# Designing a nanobody against a Flavobacteriaceae carboxypeptidase-like protein

Target sequence: MKHIFLIFAFLSSAIMFAQDGATIKGNVLDLEANNTPLEMARVSIKETGDKTISDQEGNFTLKGLNPGTYTVSLSFVGYETKTIEVNVAANHTTQIKESLGANTLSLDALMLTLASSDKNETATITTASN

Starting nanobody, numbered sequentially along the chain: QVQLQESGGGLVQAGGSLRLSCAASGSTDNVLLTGWYRQAPGKLRELVAAIFRPGITKYADSVKGRFTISRDNAKNTVYLQMNSLKAEDTAVYYCNALFDEDFKFQSYWGQGTQVTVSS

The two are predicted to dock like this:
Amino acid sequence: MKHIFLIFAFLSSAIMFAQDGATIKGNVLDLEANNTPLEMARVSIKETGDKTISDQEGNFTLKGLNPGTYTVSLSFVGYETKTIEVNVAANHTTQIKESLGANTLSLDALMLTLASSDKNETATITTASN
Amino acid sequence: QVQLQESGGGLVQAGGSLRLSCAASGSTDNVLLTGWYRQAPGKLRELVAAIFRPGITKYADSVKGRFTISRDNAKNTVYLQMNSLKAEDTAVYYCNALFDEDFKFQSYWGQGTQVTVSS
């Protein structure tokens, strides 16, 4: 009986994957520049690992999502990170609009890290996003 | 893939001015942050000034009010205007640019330019 229920639940999940994808569209603004667009802001979904960046108008799009609730992270180097819970529905575009502000402690930490980095090498540097 | 060329260093009397330039060539579309750093003999390298966006700059306390960082996007060049120079400003000045390459941050250093302030 438990194996029959597991198979049935597995088939139900497969049916949901066959639905048309949901979409999140967004716009990211720069609080430090009078809410003008923030280009190159990092956008990620915790649950799927999907990633994108904002364009010159601050816009981004995340497509092909199953219906559900997602944790969307918005970040930019030296800025505070925002996380947002977003509910999406099949065949629906959910729109979000967010402003990011600078984080003085993150900027100071980043610049100190760069000052101590080795000369004449390409270094991978993790964003100070707390 | 990105090369940074510093220029504008030299010998100057105390109270004088210099303008340093950091010209970037190559794939410059993803520059997030450009900064000037300096290292005097026997000292750790320290931040002087950094620019993220036109309205977002950071200065070391020791140079506030004397130094100004700016960016010319048409020339892919970051400037450091250094006024009211002091002997303590004597150092090699380095340019660093931070890039976002596929959600990896990478930085590049220039070769450095000597600034010498005589008493």

All structures and binding effects described here are computed predictions, and none has been measured.

## p.Lys58Glu

Binder Lys58, in CDR2, forms a salt bridge with target Asp108. What does reversing its charge do?

Prediction: The variant underperforms in silico and is dropped. No reliable binding pose emerges. Glutamate probably trades attraction to Asp108 for repulsion, with nothing in this sequence to compensate.

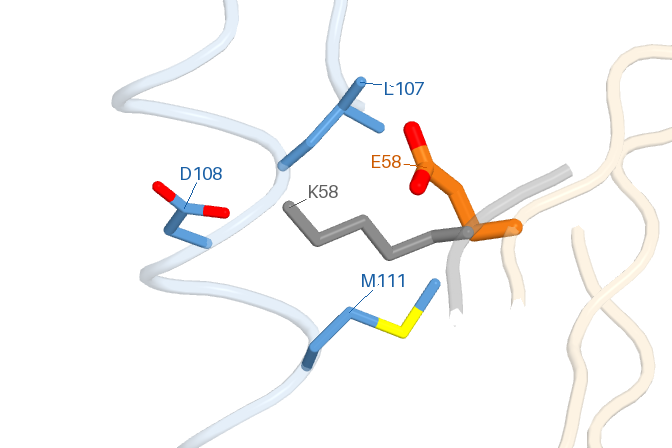
Position 58 before (gray) and after (orange) p.Lys58Glu, with target Leu107, Asp108 and Met111 (blue). Throughout, dashed lines are the polar contacts of just the one model drawn; a bond that most other predictions lack is treated as absent in the text.

## p.Phe103Trp

In CDR3, binder Phe103 lies against target Arg42, Lys51, Thr52 and Ile53, and its backbone hydrogen-bonds to Arg42. How does a larger ring fare?

Prediction: Tryptophan is predicted to be beneficial and enters the parent sequence. It keeps the hydrogen bond and covers target Arg42, Val43, Ser44 and Lys51, while binder Leu33 gains target Leu114. The broad indole likely covers these strands more fully.

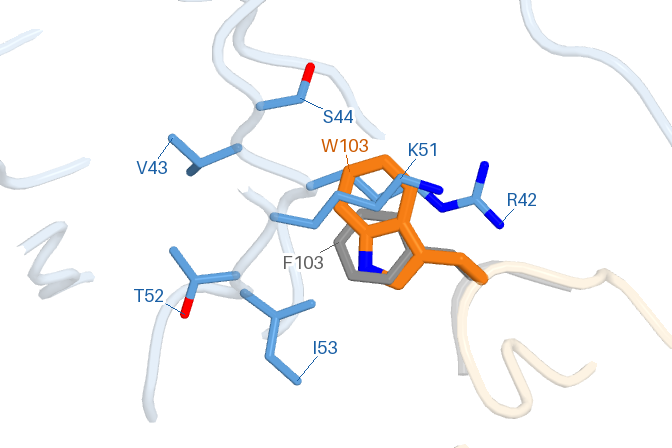
The p.Phe103Trp substitution beside target Arg42, Val43, Ser44 and Lys51.

## p.Leu33Asn and p.Arg53Glu

Binder Leu33 (CDR1) touches target Leu110, Met111 and Leu114. Binder Arg53 (CDR2) forms a salt bridge with target Glu39 and rests on Met40. What if the first turns polar and the second acidic?

Prediction: The pair is predicted to be strongly deleterious and is discarded. The nanobody cannot be placed with confidence. An amide against a hydrophobic helix and an acid beside Glu39 could each contribute.

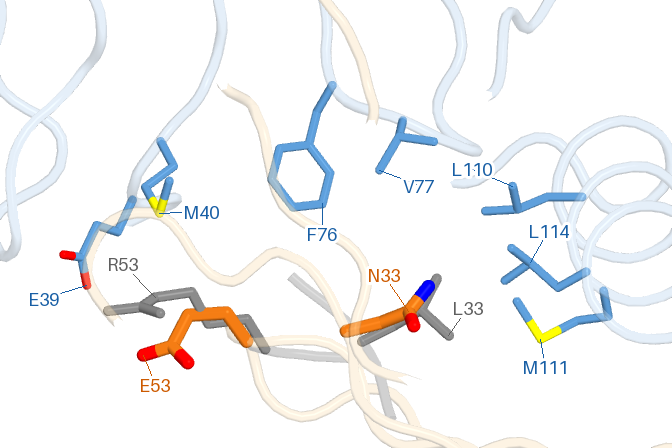
The p.Leu33Asn and p.Arg53Glu substitutions with target Glu39, Met40, Leu110, Met111 and Leu114.

## p.Trp103Gln

Binder Trp103 covers target Arg42, Val43, Ser44 and Lys51. Can a flexible amide take its place?

Prediction: Glutamine underperforms in silico, so tryptophan stays. The backbone hydrogen bond survives, but packing shrinks to Arg42 alone. New backbone bonds elsewhere, to target Ala123 and Ile125, apparently cannot make up for the missing ring.

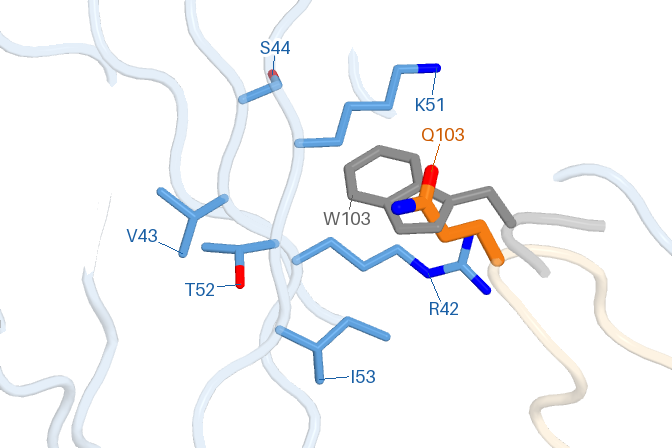
The p.Trp103Gln substitution with target Arg42, Ser44 and Lys51.

## p.Leu98Met

Binder Leu98, in CDR3, sits against target Val77 and Leu114. Does an unbranched hydrophobic side chain suit this spot?

Prediction: Methionine is predicted to be deleterious, and leucine is retained. It keeps both contacts and adds target Leu110, so the contacts do not explain the result.

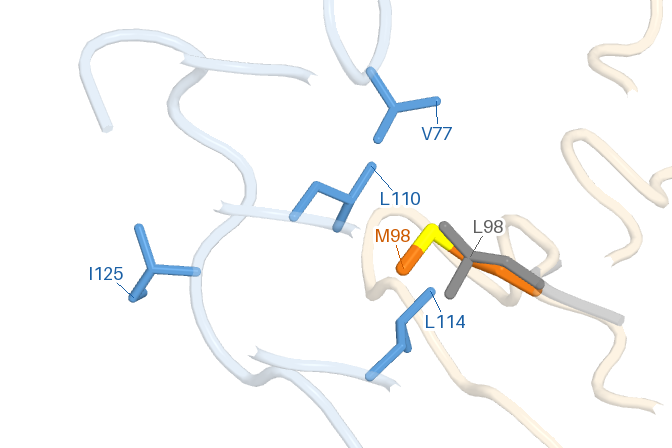
The p.Leu98Met substitution among target Val77, Leu110, Leu114 and Ile125.

## p.Asp100Asn

Binder Asp100, in CDR3, makes a salt bridge with target Arg42. What happens with a similar shape but no charge?

Prediction: The parent sequence outperforms this variant in silico and is kept. Asparagine instead touches target Met40 and hydrogen-bonds to its backbone, while binder Arg53 loses its bridge to target Glu39. The lost charge pairs probably outweigh the new bond.

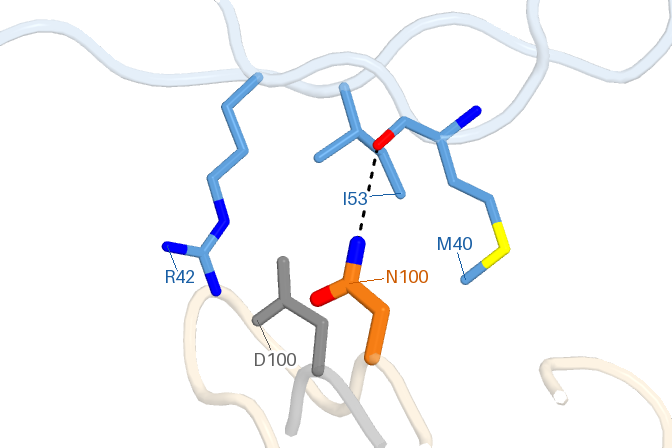
The p.Asp100Asn substitution near target Met40, Arg42 and Ile53.

## p.Arg53Glu, p.Ile56Pro and p.Leu98Trp

Binder Arg53 pairs with target Glu39, binder Ile56 (CDR2) touches target Glu32 and Tyr79, and binder Leu98 meets target Val77 and Leu114. How do an acid, a proline and a bulky ring fare together?

Prediction: The variant underperforms by a wide margin in silico and is set aside. It yields no dependable pose. Charge repulsion, a constrained loop and crowding are all plausible causes that cannot be separated here.

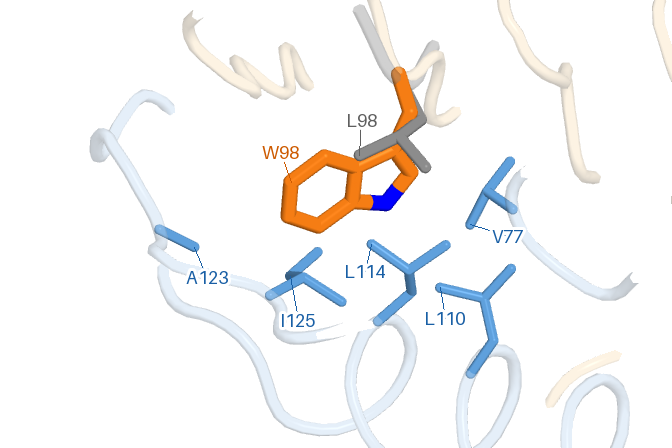
The p.Leu98Trp substitution, laid onto the parent sequence's pose, with target Val77, Leu110, Leu114 and Ile125.

## p.Leu33Ile and p.Leu98Pro

Both binder leucines touch target Leu114. Leu33 also reaches target Leu110 and Met111, and Leu98 reaches target Val77. What follows from reshaping both?

Prediction: This combination is predicted to be strongly deleterious and is not kept. Its binding geometry is uncertain. Proline removes a backbone hydrogen-bond donor and may distort the base of CDR3, although neither substitution is tested alone.

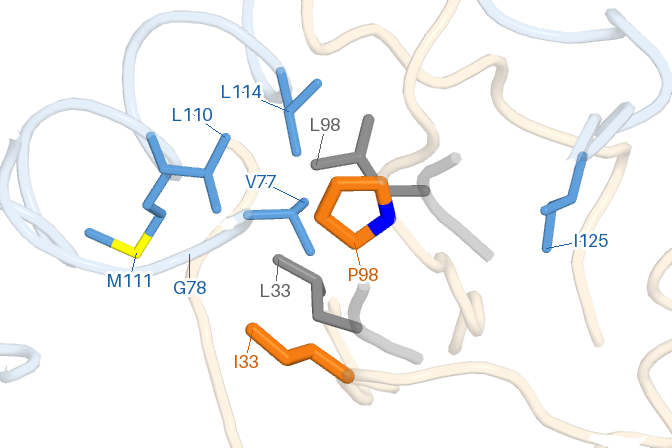
The p.Leu33Ile and p.Leu98Pro substitutions with target Val77, Leu110, Met111 and Leu114.

## p.Asn30Glu

Binder Asn30, in CDR1, rests on target Met40. How does a longer, acidic residue fare?

Prediction: Glutamate underperforms in silico, so asparagine remains. The Met40 contact persists and CDR3 gains backbone bonds, but binder Leu33 and Phe52 lose target Leu114 and Leu110, respectively. Repulsion from nearby target Glu39 may shift the fit.

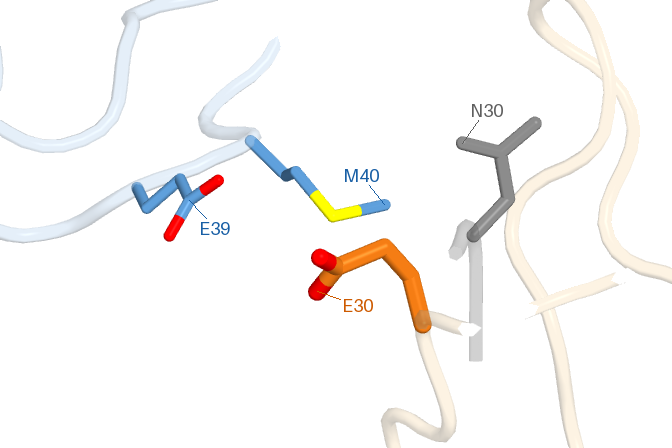
The p.Asn30Glu substitution beside target Glu39 and Met40.

## p.Phe105Tyr

Binder Phe105, in CDR3, contacts target Arg42, Val77 and Ile125. What does adding a hydroxyl do?

Prediction: Tyrosine outperforms phenylalanine in silico and joins the parent sequence. It still lies against Arg42 and Val77 and now hydrogen-bonds to the Val77 backbone. The hydroxyl probably adds a polar anchor while preserving much of the aromatic packing.

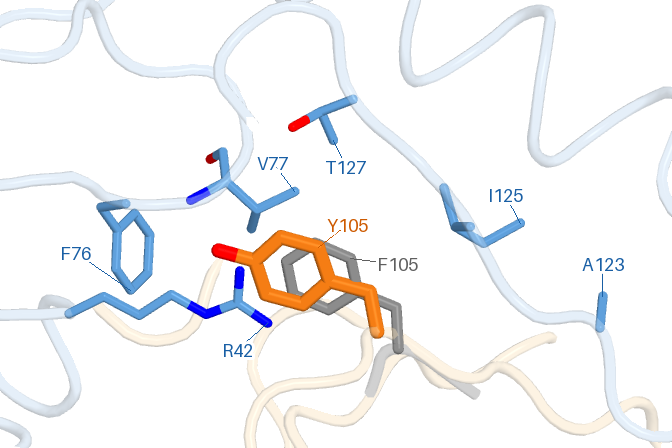
The p.Phe105Tyr substitution with target Arg42, Val77 and Ile125.

## p.Ile56Gly, p.Lys104Glu and p.Tyr105Phe

Binder Ile56 touches target Glu32 and Tyr79, binder Lys104 (CDR3) grazes target Arg42, and binder Tyr105 bonds to target Val77. What comes of removing a side chain, reversing a charge and deleting the hydroxyl?

Prediction: The set is predicted to be deleterious, leaving the parent sequence unchanged. Gly56 makes no lasting contact, Glu104 remains peripheral, and Phe105 lacks the bond to Val77. The losses at 56 and 105 are plausible contributors.

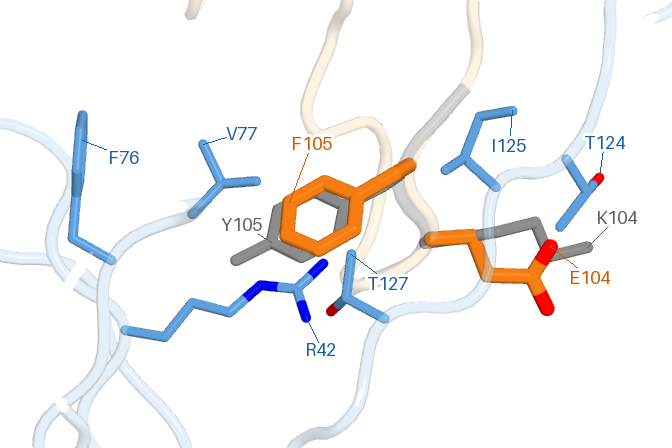
The p.Tyr105Phe and p.Lys104Glu substitutions with target Arg42, Val77 and Ile125.

## p.Trp103Glu and p.Tyr105Met

Binder Trp103 spans target Arg42, Val43, Lys51 and Thr52, while binder Tyr105 meets target Arg42 and Val77. Can nonaromatic residues serve here?

Prediction: The variant greatly underperforms in silico, and both rings stay. Glu103 forms a salt bridge with target Lys51 and Met105 touches target Val77 and Ile125, but neither holds Arg42. Binder Arg53 also loses target Glu39. The new charge pair seems a poor exchange for aromatic packing around Arg42.

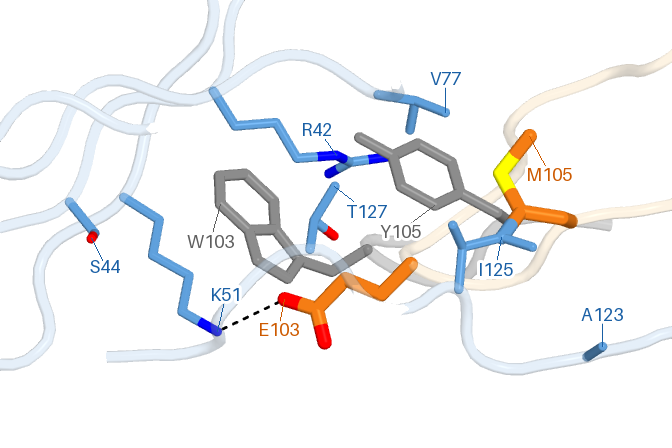
The p.Trp103Glu and p.Tyr105Met substitutions with target Arg42, Lys51, Val77 and Ile125.

## p.Leu33Val, p.Pro54Leu and p.Leu98Phe

Binder Leu33 contacts target Leu110, Met111 and Leu114, binder Pro54 (CDR2) touches target Leu38 and Phe76, and binder Leu98 meets target Val77 and Leu114. What does redistributing their hydrophobic bulk do?

Prediction: These substitutions are predicted to be strongly deleterious together and are dropped. Val33 only skims the target helix, and Leu54 keeps Leu38 but loses Phe76. Phe98 adds target Leu110 and Ile125. Shape may matter more here than hydrophobicity alone.

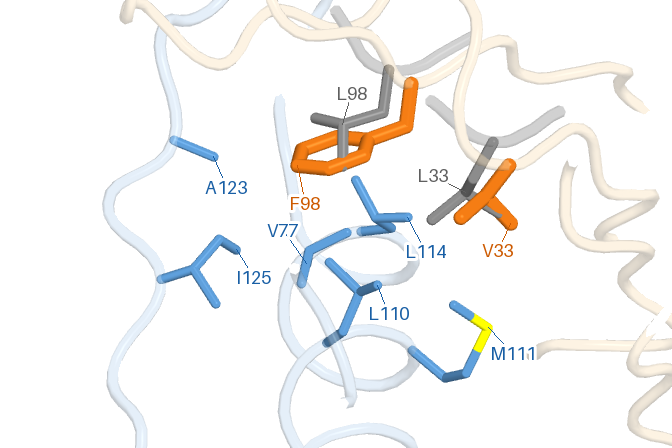
The p.Leu33Val and p.Leu98Phe substitutions with target Val77, Leu110, Met111 and Leu114.

## p.Pro54Gly and p.Lys58Glu

Binder Pro54 rests on target Leu38 and Phe76, and binder Lys58 pairs with target Asp108. How does the charge reversal fare alongside a more flexible CDR2?

Prediction: The variant outperforms the parent sequence in silico and replaces it. Gly54 has no stable contact, and Glu58 lies against target Met111. Binder Ala50, Phe52 and Trp109 gain target Met111, Phe76 and Ala115, respectively. Since p.Lys58Glu alone underperforms in the starting sequence, glycine may let the loop settle differently, though the intervening CDR3 substitutions could also matter.

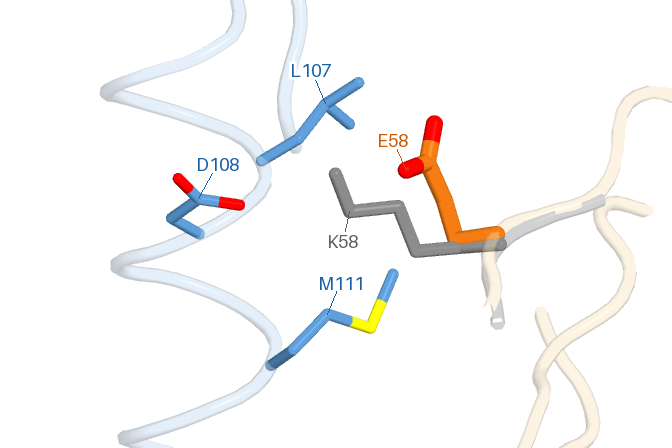
The p.Lys58Glu substitution with target Leu107, Asp108 and Met111.

## p.Leu33Ile, p.Gln106Leu and p.Tyr108Ile

Binder Leu33 now touches target Met111. In CDR3, binder Gln106 contacts target Thr122, which binder Tyr108 only brushes. What do branched aliphatic replacements do?

Prediction: The combination is predicted to be beneficial and becomes the parent sequence. Ile33 meets target Val77, Leu106 spans target Thr122 and Thr124, and Ile108 settles on Thr122. Binder Glu58 loses Met111. Nonpolar side chains may suit the threonine methyl groups, but no single substitution can be credited.

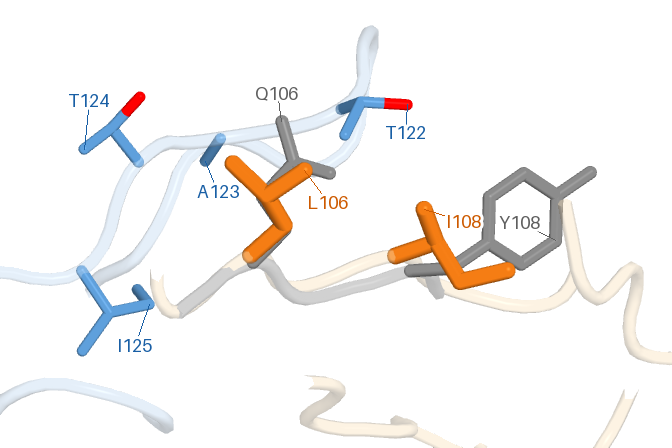
The p.Gln106Leu and p.Tyr108Ile substitutions along target Thr122, Ala123, Thr124 and Ile125.

## p.Leu32Met, p.Phe52Tyr and p.Ser107Ala

Binder Leu32 (CDR1) touches target Met40, Phe76 and Val77, and binder Phe52 (CDR2) touches target Phe76, Leu107 and Met111. Binder Ser107 (CDR3) hydrogen-bonds to target Ser117 and the Ala123 backbone. How do these conservative substitutions fare?

Prediction: Together they underperform in silico and are not adopted. Met32 keeps the same partners, Tyr52 loses target Leu107, and binder Ala107 retains the backbone bond but not the bond to Ser117. Either loss could contribute.

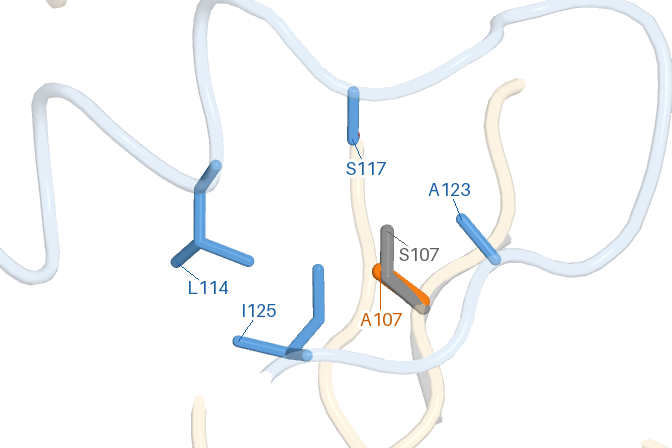
The p.Ser107Ala substitution with target Leu114, Ser117, Ala123 and Ile125.

## The resulting design

The best design carries p.Leu33Ile, p.Pro54Gly, p.Lys58Glu, p.Phe103Trp, p.Phe105Tyr, p.Gln106Leu and p.Tyr108Ile. It far outperforms the starting nanobody in silico, and its interface is modelled with confidence.

Final sequence: QVQLQESGGGLVQAGGSLRLSCAASGSTDNVLITGWYRQAPGKLRELVAAIFRGGITEYADSVKGRFTISRDNAKNTVYLQMNSLKAEDTAVYYCNALFDEDWKYLSIWGQGTQVTVSS

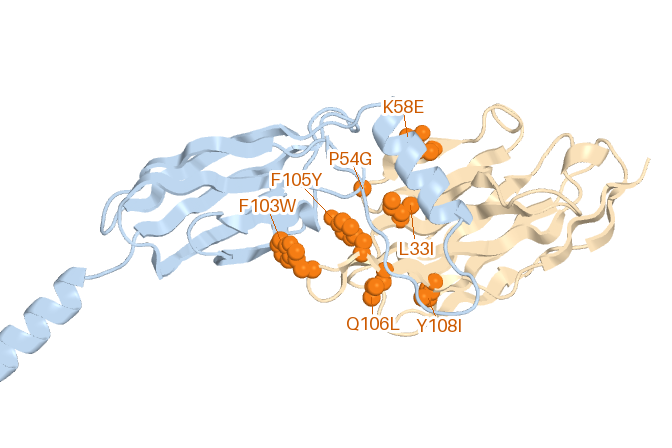
The final complex, with the target pale blue, the binder pale orange and the substituted side chains as orange spheres.

## What this target wants from a binder

The predictions favor a CDR3 that surrounds target Arg42, with an acid at binder position 100, a broad aromatic at 103 and a tyrosine at 105 that also bonds to the target Val77 backbone. Binder Tyr105 and Ser107 pair their backbones with target Ile125 and Ala123. Aliphatic residues at 106 and 108 are favored in combination with isoleucine at 33.

Around target Phe76, Val77 and the helix bearing Met111 and Leu114, the models favor fitted hydrophobic residues: binder Leu32, Ile33, Phe52 and Leu98, supported by framework Tyr37, Leu47 and Trp109. In CDR2, the best design keeps Arg53 opposite target Glu39 and Ile56 against target Tyr79, and pairs Glu58 with Gly54.

The predictions argue against stripping the CDR3 rings at 103 and 105, neutralizing Asp100 or placing glutamate at 30. Every variant that replaces binder Leu98 or Arg53 also underperforms in silico, though mostly alongside other substitutions. Extra contacts alone do not guarantee better predicted binding.